Reading a nanobody interface on a cytochrome P460 domain-containing protein, one substitution at a time

The surface covered by this binder is a mixed one: aromatic and greasy patches sit beside a loop with a positively charged side chain and a strand with a negatively charged one. It belongs to a cytochrome P460 domain-containing protein from a Planctomycetota bacterium, and the sequence shown may be one domain of it. The binder is a nanobody, a single antibody domain that touches its target mainly through three loops, CDR1 to CDR3. Everything here, structures and rankings alike, is computed; nothing has been measured.

Target sequence: MSEAVKVEMEIPDIEKMAHELWNKMQSENYHVNWKMWPGKEACYEGKEPHGAFLTTYVNTAAHEVIMQKKEKMPPGAIIIKENYMPDKNIASITVMHKIEGFAPDAFDWFWVKFAPNGKVMTEEKDGKTITLAGKVAGCIECHGKQTSNDYIFTSPLKLEHMY
Starting nanobody: QVQLQESGGGLVQAGGSLRLSCKASGIIFRINRMTWYRQAPGKERELVALIFSNGATYTVDSVKGRFTISRDNVQNTVYLEMNNLKPEDTAVYYCNAYILLEGRHYWGQGTQVTVSS

Here is the predicted structure of the unmutated complex.
Amino acid sequence: MSEAVKVEMEIPDIEKMAHELWNKMQSENYHVNWKMWPGKEACYEGKEPHGAFLTTYVNTAAHEVIMQKKEKMPPGAIIIKENYMPDKNIASITVMHKIEGFAPDAFDWFWVKFAPNGKVMTEEKDGKTITLAGKVAGCIECHGKQTSNDYIFTSPLKLEHMY
Amino acid sequence: QVQLQESGGGLVQAGGSLRLSCKASGIIFRINRMTWYRQAPGKERELVALIFSNGATYTVDSVKGRFTISRDNVQNTVYLEMNNLKPEDTAVYYCNAYILLEGRHYWGQGTQVTVSS
Repeated sequence: MSEAVKVEMEIPDIEKMAHELWNKMQSENYHVNWKMWPGKEACYEGKEPHGAFLTTYVNTAAHEVIMQKKEKMPPGAIIIKENYMPDKNIASITVMHKIEGFAPDAFDWFWVKFAPNGKVMTEEKDGKTITLAGKVAGCIECHGKQTSNDYIFTSPLKLEHMY
Repeated sequence: QVQLQESGGGLVQAGGSLRLSCKASGIIFRINRMTWYRQAPGKERELVALIFSNGATYTVDSVKGRFTISRDNVQNTVYLEMNNLKPEDTAVYYCNAYILLEGRHYWGQGTQVTVSS
């Protein structure tokens, strides 16, 4: 296995990618212009590890998959989850972004958890500081339970029955 | 309902300063986020800065270090302090309030900022 070749050719700058994603979200004015996940109203109840209340926004590419039950999100799909505390104050903004070729073994999802000010959050695990952007093991471990639904828990992307 | 009234716009020379105000009235205790937008002639409306009810703020890179958003909870007013103004900051500035429980935005009518070179 040629790990050295992989390292030399294509190590993505994760921090730059997260910053660019945040800027794209803000420049598109997502909380004004984007649709919410169909069937999920603003401020719906969340569960661990997400906030007590959520609002989920989707760009056009993601919205079309959900509406048409196309089974998989295409490259360019963005899913934004605003995470709120029980008192309705914002805690974090978690994002899934489908980037062609980014993580073929994890359905090409780029994961990021932002603080409300757009700074990428970190966590401490086993004495290490883990940056919550890119191929984030904790996100993949949980969402990997939904491989039949493109790593998505929010609602089915497939037609259940055809009559 | 929420009503928003912007003020503090005007004509200023490059390098100068202005402070915009956005006073909120109505069902203001439900507002989760206040945002300043701007729109220059022929361009799309763009986000400038936002502040959440818990005091967290975000300011876009193009004005970071020059513009500061802040909030006065007693006066129910959000400010945009604009320093070192440049001609490219010329725009109509809009205030926006978001109510999470409604999933709704409320807009002010805007205030003009003109920066002369």

Residues are numbered sequentially along each chain as shown. On the target, helices contribute His19, Trp22, Asn23, Gln26, His31 and Val32; strands contribute Thr55, Tyr57, Glu82, Tyr84 and Ile93; loops contribute Asn29, Met36, Ala42, Cys43, Lys88, Asn89, Ile90, Pro116 and Asn117. In the starting model, the binder's CDR1 reaches His31, Glu82 and Lys88, its CDR2 lies over Trp22, Asn89, Ile90 and Pro116, and its CDR3 covers Cys43, Tyr57, Tyr84 and Lys88. Each trial below is compared with the parent, meaning the best-ranked design so far, and rankings express predicted binding.

1. The substitution is F52Y, in CDR2. It ranks far worse than the parent, which stays in place. Phe52 packs against the target's Ile90 and Pro116, and tyrosine adds a polar hydroxyl to that ring. The variant has no reliable modelled pose, so its contacts cannot explain the drop.

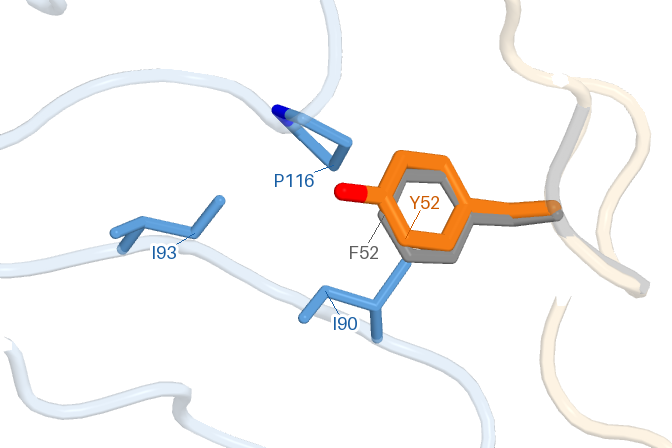
F52Y in CDR2, with the old side chain in gray, the new one in orange and the target's Ile90, Ile93 and Pro116 in blue, the variant being laid onto the parent's pose. Only one of the repeated predictions is pictured each time, with dashes for its possible hydrogen bonds; the description keeps to bonds found in a majority of the models.

2. The substitution is T57N, also in CDR2. This one ranks better and becomes the parent. Thr57 only grazes the target's Asn117, and Asn57 does the same. Asparagine is the more polar side chain, but the contacts do not account for the gain.

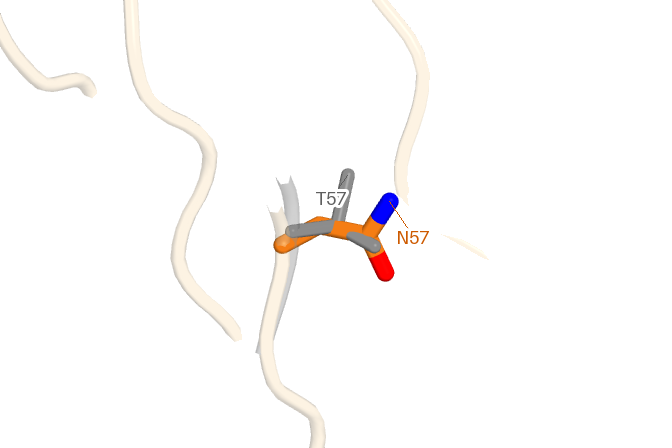
T57N in CDR2, where no target residue is close enough to be drawn.

3. The substitution is L101D, in CDR3. The variant ranks better than the parent and replaces it. Leu101 lies against the target's Lys88; Asp101 keeps that packing and adds a salt bridge to the same lysine, while His105 of the binder loses its packing on Val32. The likely reason for the gain is charge: a negative side chain suits a positive neighbor better than a greasy one does.

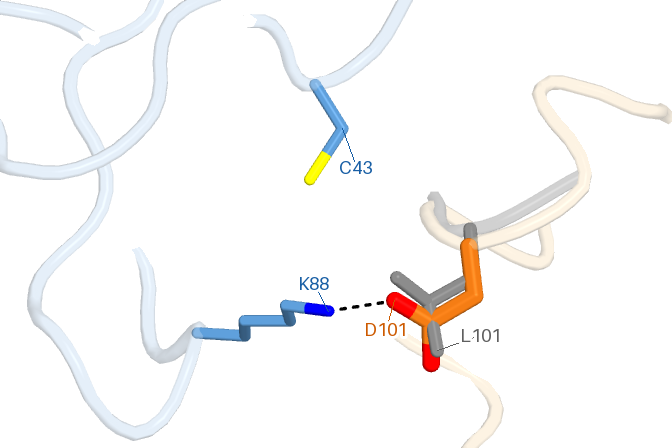
L101D in CDR3, beside Cys43 and Lys88 of the target.

4. The substitutions are N32H/F52Y, in CDR1 and CDR2. Together they rank far worse, and the parent is kept. Asn32 hydrogen-bonds to the backbone of Lys88, whereas His32 makes only slight contact there. Tyr52 still packs on Ile90 and Pro116, as Phe52 does. Elsewhere, Arg30 loses a hydrogen bond to Asn89, and Asn54 loses one to the backbone of Ile90. The lost polar contacts may explain the fall, but the pair does not show which change is responsible.

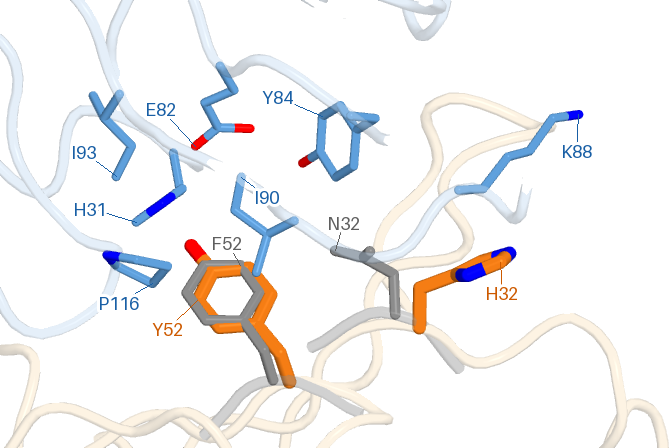
N32H and F52Y, with His31, Glu82, Tyr84, Lys88, Ile90, Ile93 and Pro116 of the target.

5. The substitution is L100W, in CDR3. It ranks far worse, so the parent is unchanged. Leu100 packs on the target's Cys43, Tyr84 and Lys88; Trp100 keeps Cys43 and Lys88 but loses Tyr84. Arg30 and Asn32 also lose hydrogen bonds to the backbones of Asp87 and Lys88, and Asp101 no longer packs on Lys88. Tryptophan is much larger than leucine, and its bulk probably disturbs the neighboring contacts.

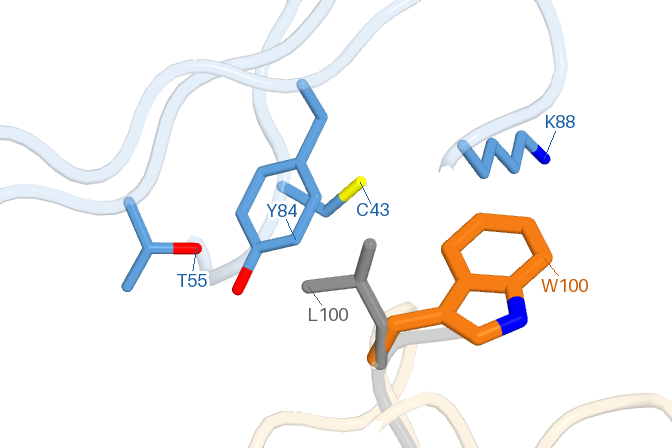
L100W in CDR3, near Cys43, Thr55, Tyr84 and Lys88 of the target.

6. The substitutions are F29S/F52Y, in CDR1 and CDR2. The pair ranks better than the parent and takes its place. Neither Phe29 nor Ser29 holds a steady contact with the target, and Tyr52 packs on Ile90 and Pro116 just as Phe52 does. Around them, Arg33 gains a hydrogen bond to His31, Tyr37 packs on Val32 and Leu47 packs on Gln26, while Arg30 loses its hydrogen bonds to Asn89 and the backbone of Asp87. F52Y fares badly in trials 1 and 4, so its effect may depend on its partner or on the parent, but no variant separates the two changes.

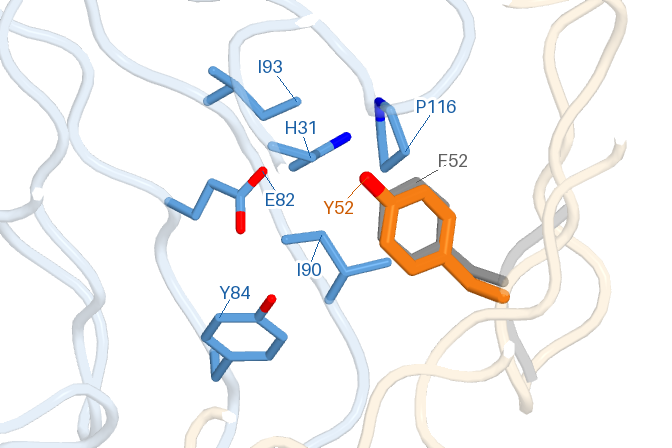
F52Y from the F29S/F52Y pair, with His31, Glu82, Tyr84, Ile90, Ile93 and Pro116 of the target.

7. The substitutions are R33Q/N54H, in CDR1 and CDR2. This double variant ranks worse, and the parent stands. Arg33 packs on His31, hydrogen-bonds to it and forms a salt bridge with Glu82; Gln33 keeps only the hydrogen bond. His54 preserves both contacts of Asn54, the packing on Asn89 and the hydrogen bond to the backbone of Ile90. The loss of positive charge opposite Glu82 is a plausible reason, though this trial alone cannot assign it.

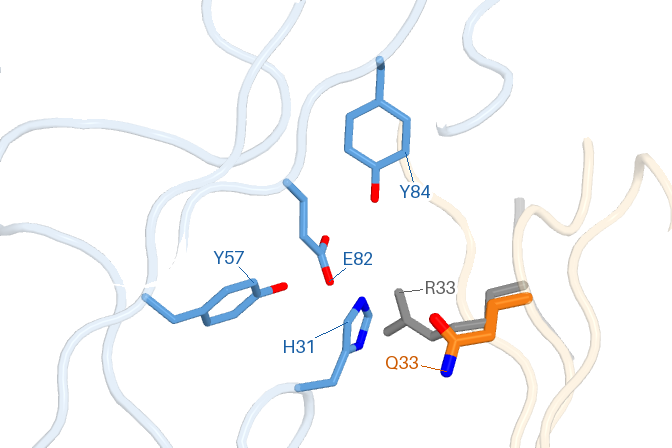
R33Q from the R33Q/N54H pair, with His31, Tyr57, Glu82 and Tyr84 of the target.

8. The substitution is Y98L, in CDR3. Its ranking is far worse, and the parent remains. Tyr98 lies lightly against Met36, Ala42 and Tyr57 of the target, while Leu98 makes no steady contact. Tyr37 and Leu47 also lose their packing on Val32 and Gln26. Leucine lacks the aromatic ring and the hydroxyl, which may matter here, although such light contacts hardly explain so large a drop.

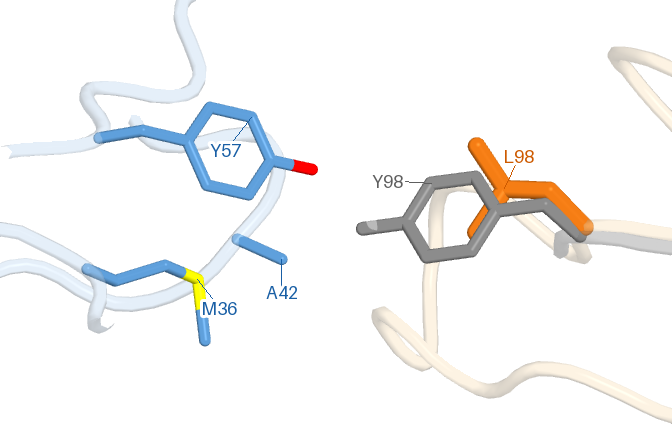
Y98L in CDR3, facing Met36, Ala42 and Tyr57 of the target.

9. The substitution is R33Q, in CDR1, this time alone. The parent survives again, since the variant ranks worse. Gln33 still packs on His31 but loses both the hydrogen bond to it and the salt bridge with Glu82. His105 gains packing on Val32, which does not make up for the change. So R33Q is enough by itself to lower the ranking, probably because glutamine has no charge to offer Glu82.

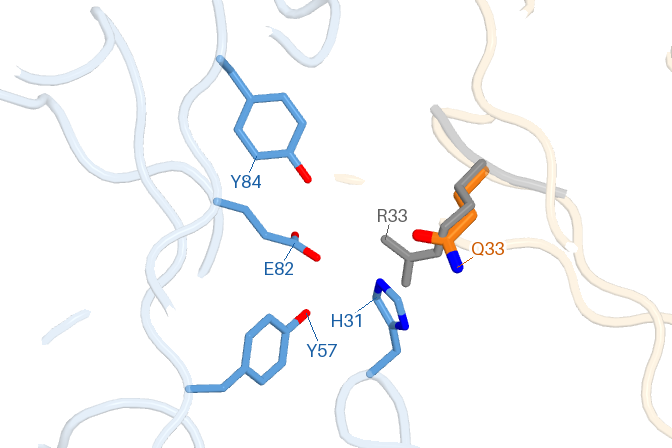
R33Q alone in CDR1, with His31, Tyr57, Glu82 and Tyr84 of the target.

10. The substitution is N54S, in CDR2. It ranks about the same as the parent, which is retained. Asn54 packs on Asn89 and hydrogen-bonds to the backbone of Ile90; Ser54 keeps the packing and loses the hydrogen bond. Serine is smaller but still polar, and that bond seems to count for little in the prediction.

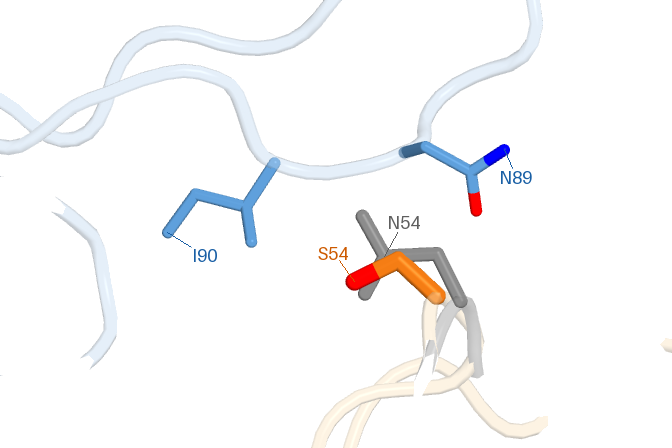
N54S in CDR2, beside Asn89 and Ile90 of the target.

11. The substitutions are Y52F/Y58H, both in CDR2. The result ranks worse, leaving the parent as it was. Phe52 packs on Ile90 and Pro116 as Tyr52 does. Tyr58 packs on Trp22, Gln26 and Asn117; His58 gives up Gln26 but gains hydrogen bonds to Trp22 and to the backbone of Asn117. The local contacts therefore do not explain the decline, and neither change can be singled out.

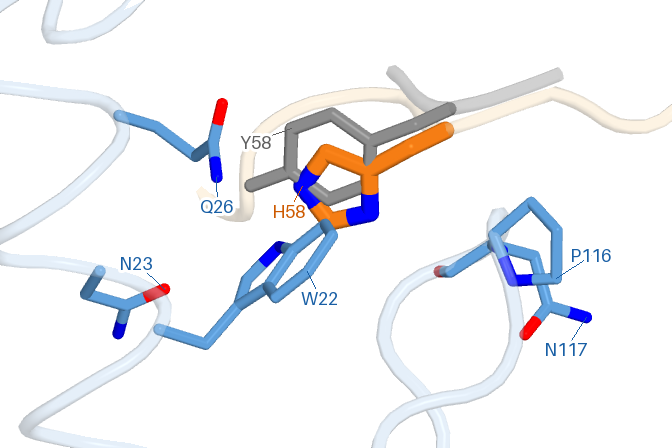
Y58H from the Y52F/Y58H pair, with Trp22, Asn23, Gln26, Pro116 and Asn117 of the target.

12. The substitution is R33K, in CDR1. The variant ranks worse, and the parent holds its position. Lys33 keeps the packing on His31 and the hydrogen bond to it, but the salt bridge with Glu82 is gone from the model. Lysine carries the same positive charge as arginine, so charge alone does not seem to be enough; the lost pairing with Glu82 is the likely cause.

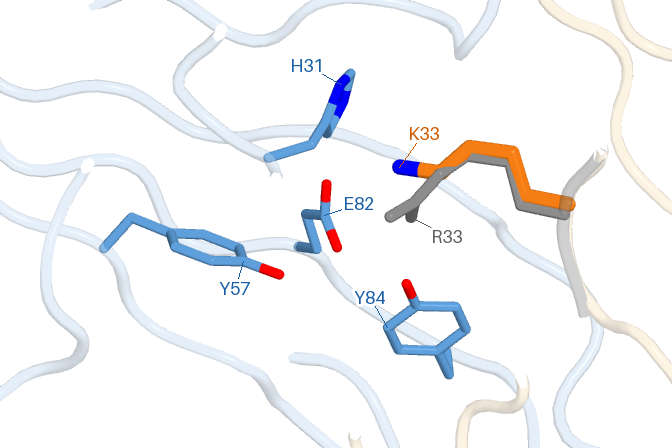
R33K in CDR1, with His31, Tyr57, Glu82 and Tyr84 of the target.

13. The substitution is Y58L, in CDR2. There is no real change in ranking, and the parent is kept. Leu58 still packs on Trp22 and Asn117 but no longer on Gln26. Leucine is greasy enough to sit against Trp22, which may be why the loss of the aromatic ring costs so little.

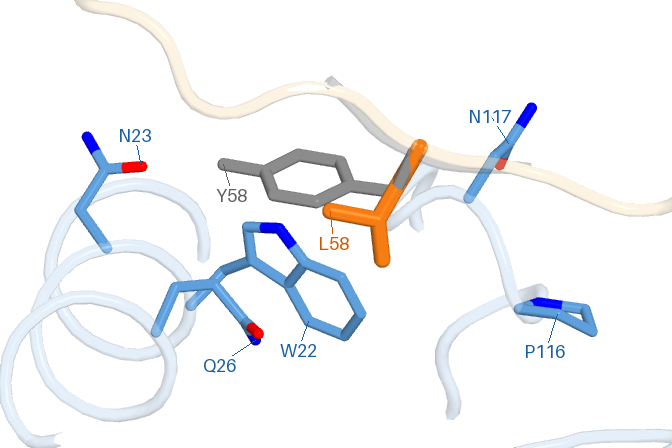
Y58L in CDR2, with Trp22, Asn23, Gln26, Pro116 and Asn117 of the target.

14. The substitution is N57T, in CDR2, which reverses the change of trial 2. It ranks about the same, so the parent stays. Both side chains only brush Asn117, and Leu47 loses its packing on Gln26. With so little contact at this position, a small effect is unsurprising. The advantage seen for asparagine in trial 2 does not reappear in this later parent.

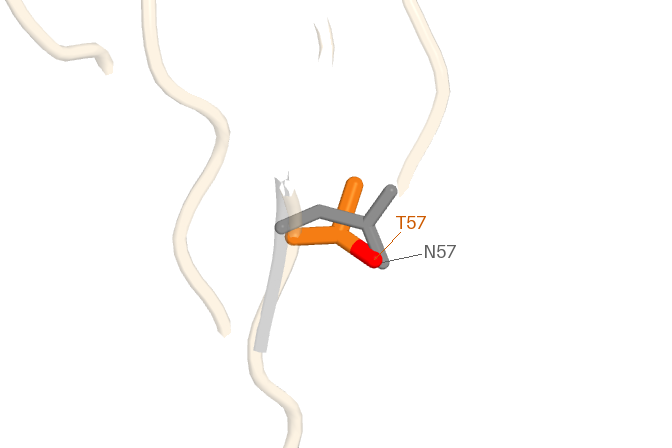
N57T in CDR2, where no target residue is close enough to be drawn.

15. The substitutions are N54H/A56G, both in CDR2. They rank far worse together, and the parent is untouched. Asn54 packs on Asn89 and hydrogen-bonds to the backbone of Ile90, and Ala56 packs on Pro116. No trustworthy pose is predicted for the variant, so its new contacts are unknown. Glycine has no side chain to place against Pro116, but the fall cannot be assigned to either change.

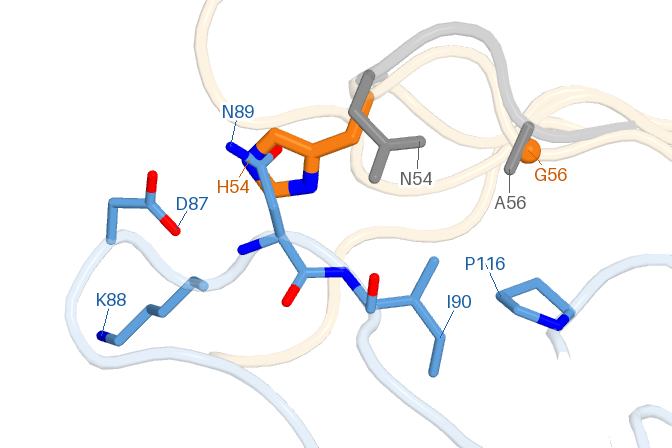
N54H and A56G in CDR2, with Asp87, Lys88, Asn89, Ile90 and Pro116 of the target, the variant being laid onto the parent's pose.

16. The substitution is N32L, in CDR1. The two designs rank about the same, and the parent is retained. Asn32 hydrogen-bonds to the backbone of Lys88; Leu32 gives that up and packs on Tyr84 instead. Packing by Tyr37 on Val32, Leu47 on Gln26 and Asp101 on Lys88 is also lost. A greasy contact with an aromatic ring may offset the missing polar ones.

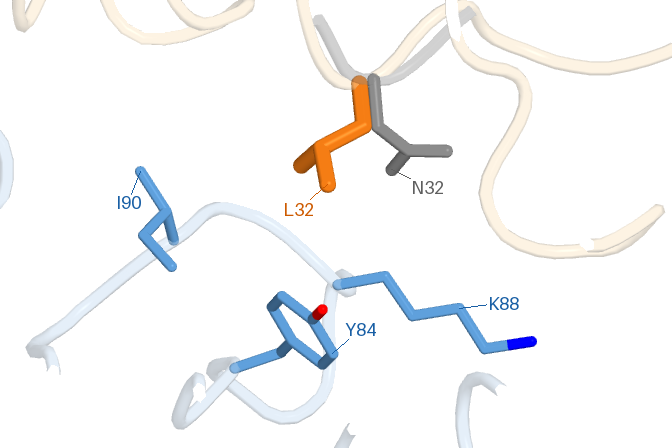
N32L in CDR1, with Tyr84, Lys88 and Ile90 of the target.

17. The substitution is Y58T, in CDR2. Its ranking is about level with the parent's, and the parent remains. Thr58 packs on Trp22 and Asn117, loses Gln26 and gains a hydrogen bond to the backbone of Asn117. That polar contact may balance the loss of the larger ring.

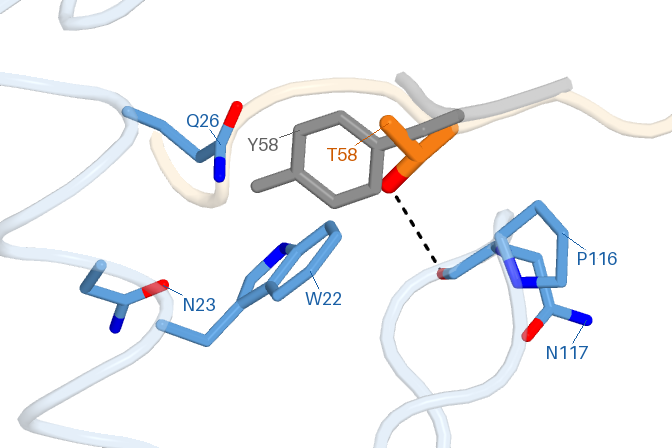
Y58T in CDR2, with Trp22, Asn23, Gln26, Pro116 and Asn117 of the target.

The best design overall is the variant from trial 6. It differs from the start by F29S, F52Y, T57N and L101D, and it ranks far better than the start, with a confidently predicted interface.

Final nanobody: QVQLQESGGGLVQAGGSLRLSCKASGIISRINRMTWYRQAPGKERELVALIYSNGANYTVDSVKGRFTISRDNVQNTVYLEMNNLKPEDTAVYYCNAYILDEGRHYWGQGTQVTVSS

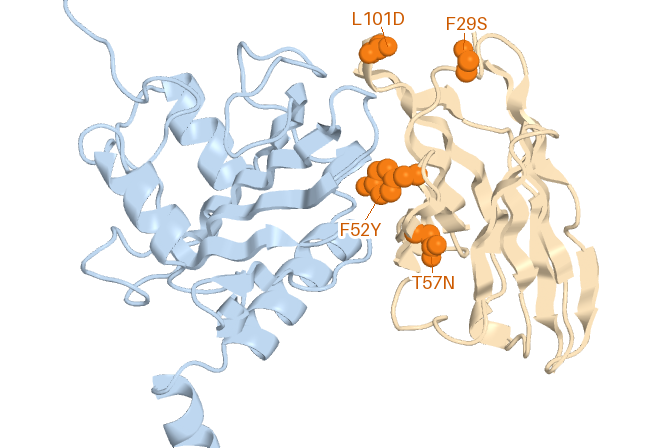
The whole final complex, with the target in pale blue, the binder in pale orange and the side chains that differ from the start as orange spheres.

What this target wants from a binder, as far as the predictions go, is well-placed charge at two points and side chains of the right size between them. At position 33 they favor arginine, which pairs with Glu82 and also holds His31; glutamine and lysine both lose the salt bridge and rank worse. At position 101 they favor aspartate, opposite Lys88.

Position 100 calls for a medium-sized greasy side chain against Cys43, Tyr84 and Lys88, and tryptophan there is best avoided. Position 98 favors tyrosine over leucine, though its contacts are too light to say firmly why.

Position 52 takes an aromatic side chain against Ile90 and Pro116. The choice between phenylalanine and tyrosine depends on context: tyrosine fails alone in the starting design and beside N32H, yet belongs to the best design beside F29S. The share due to Ser29, which has no steady contact, remains unknown.

Other positions are more forgiving. Position 58 accepts tyrosine, leucine or threonine against Trp22 and Asn117, while histidine is seen only in a losing pair. Position 32 accepts asparagine or leucine, and position 54 asparagine or serine. Histidine at 32 or 54 appears only in combinations that rank lower, so caution is sensible but blame is unproven; the same holds for glycine at 56. At position 57, asparagine helps early and matters little later.

The broad advice the predictions favor is to protect the pairings with Glu82 and Lys88 first, keep bulk out of position 100, and explore at positions 32, 54 and 58, where single changes cost little.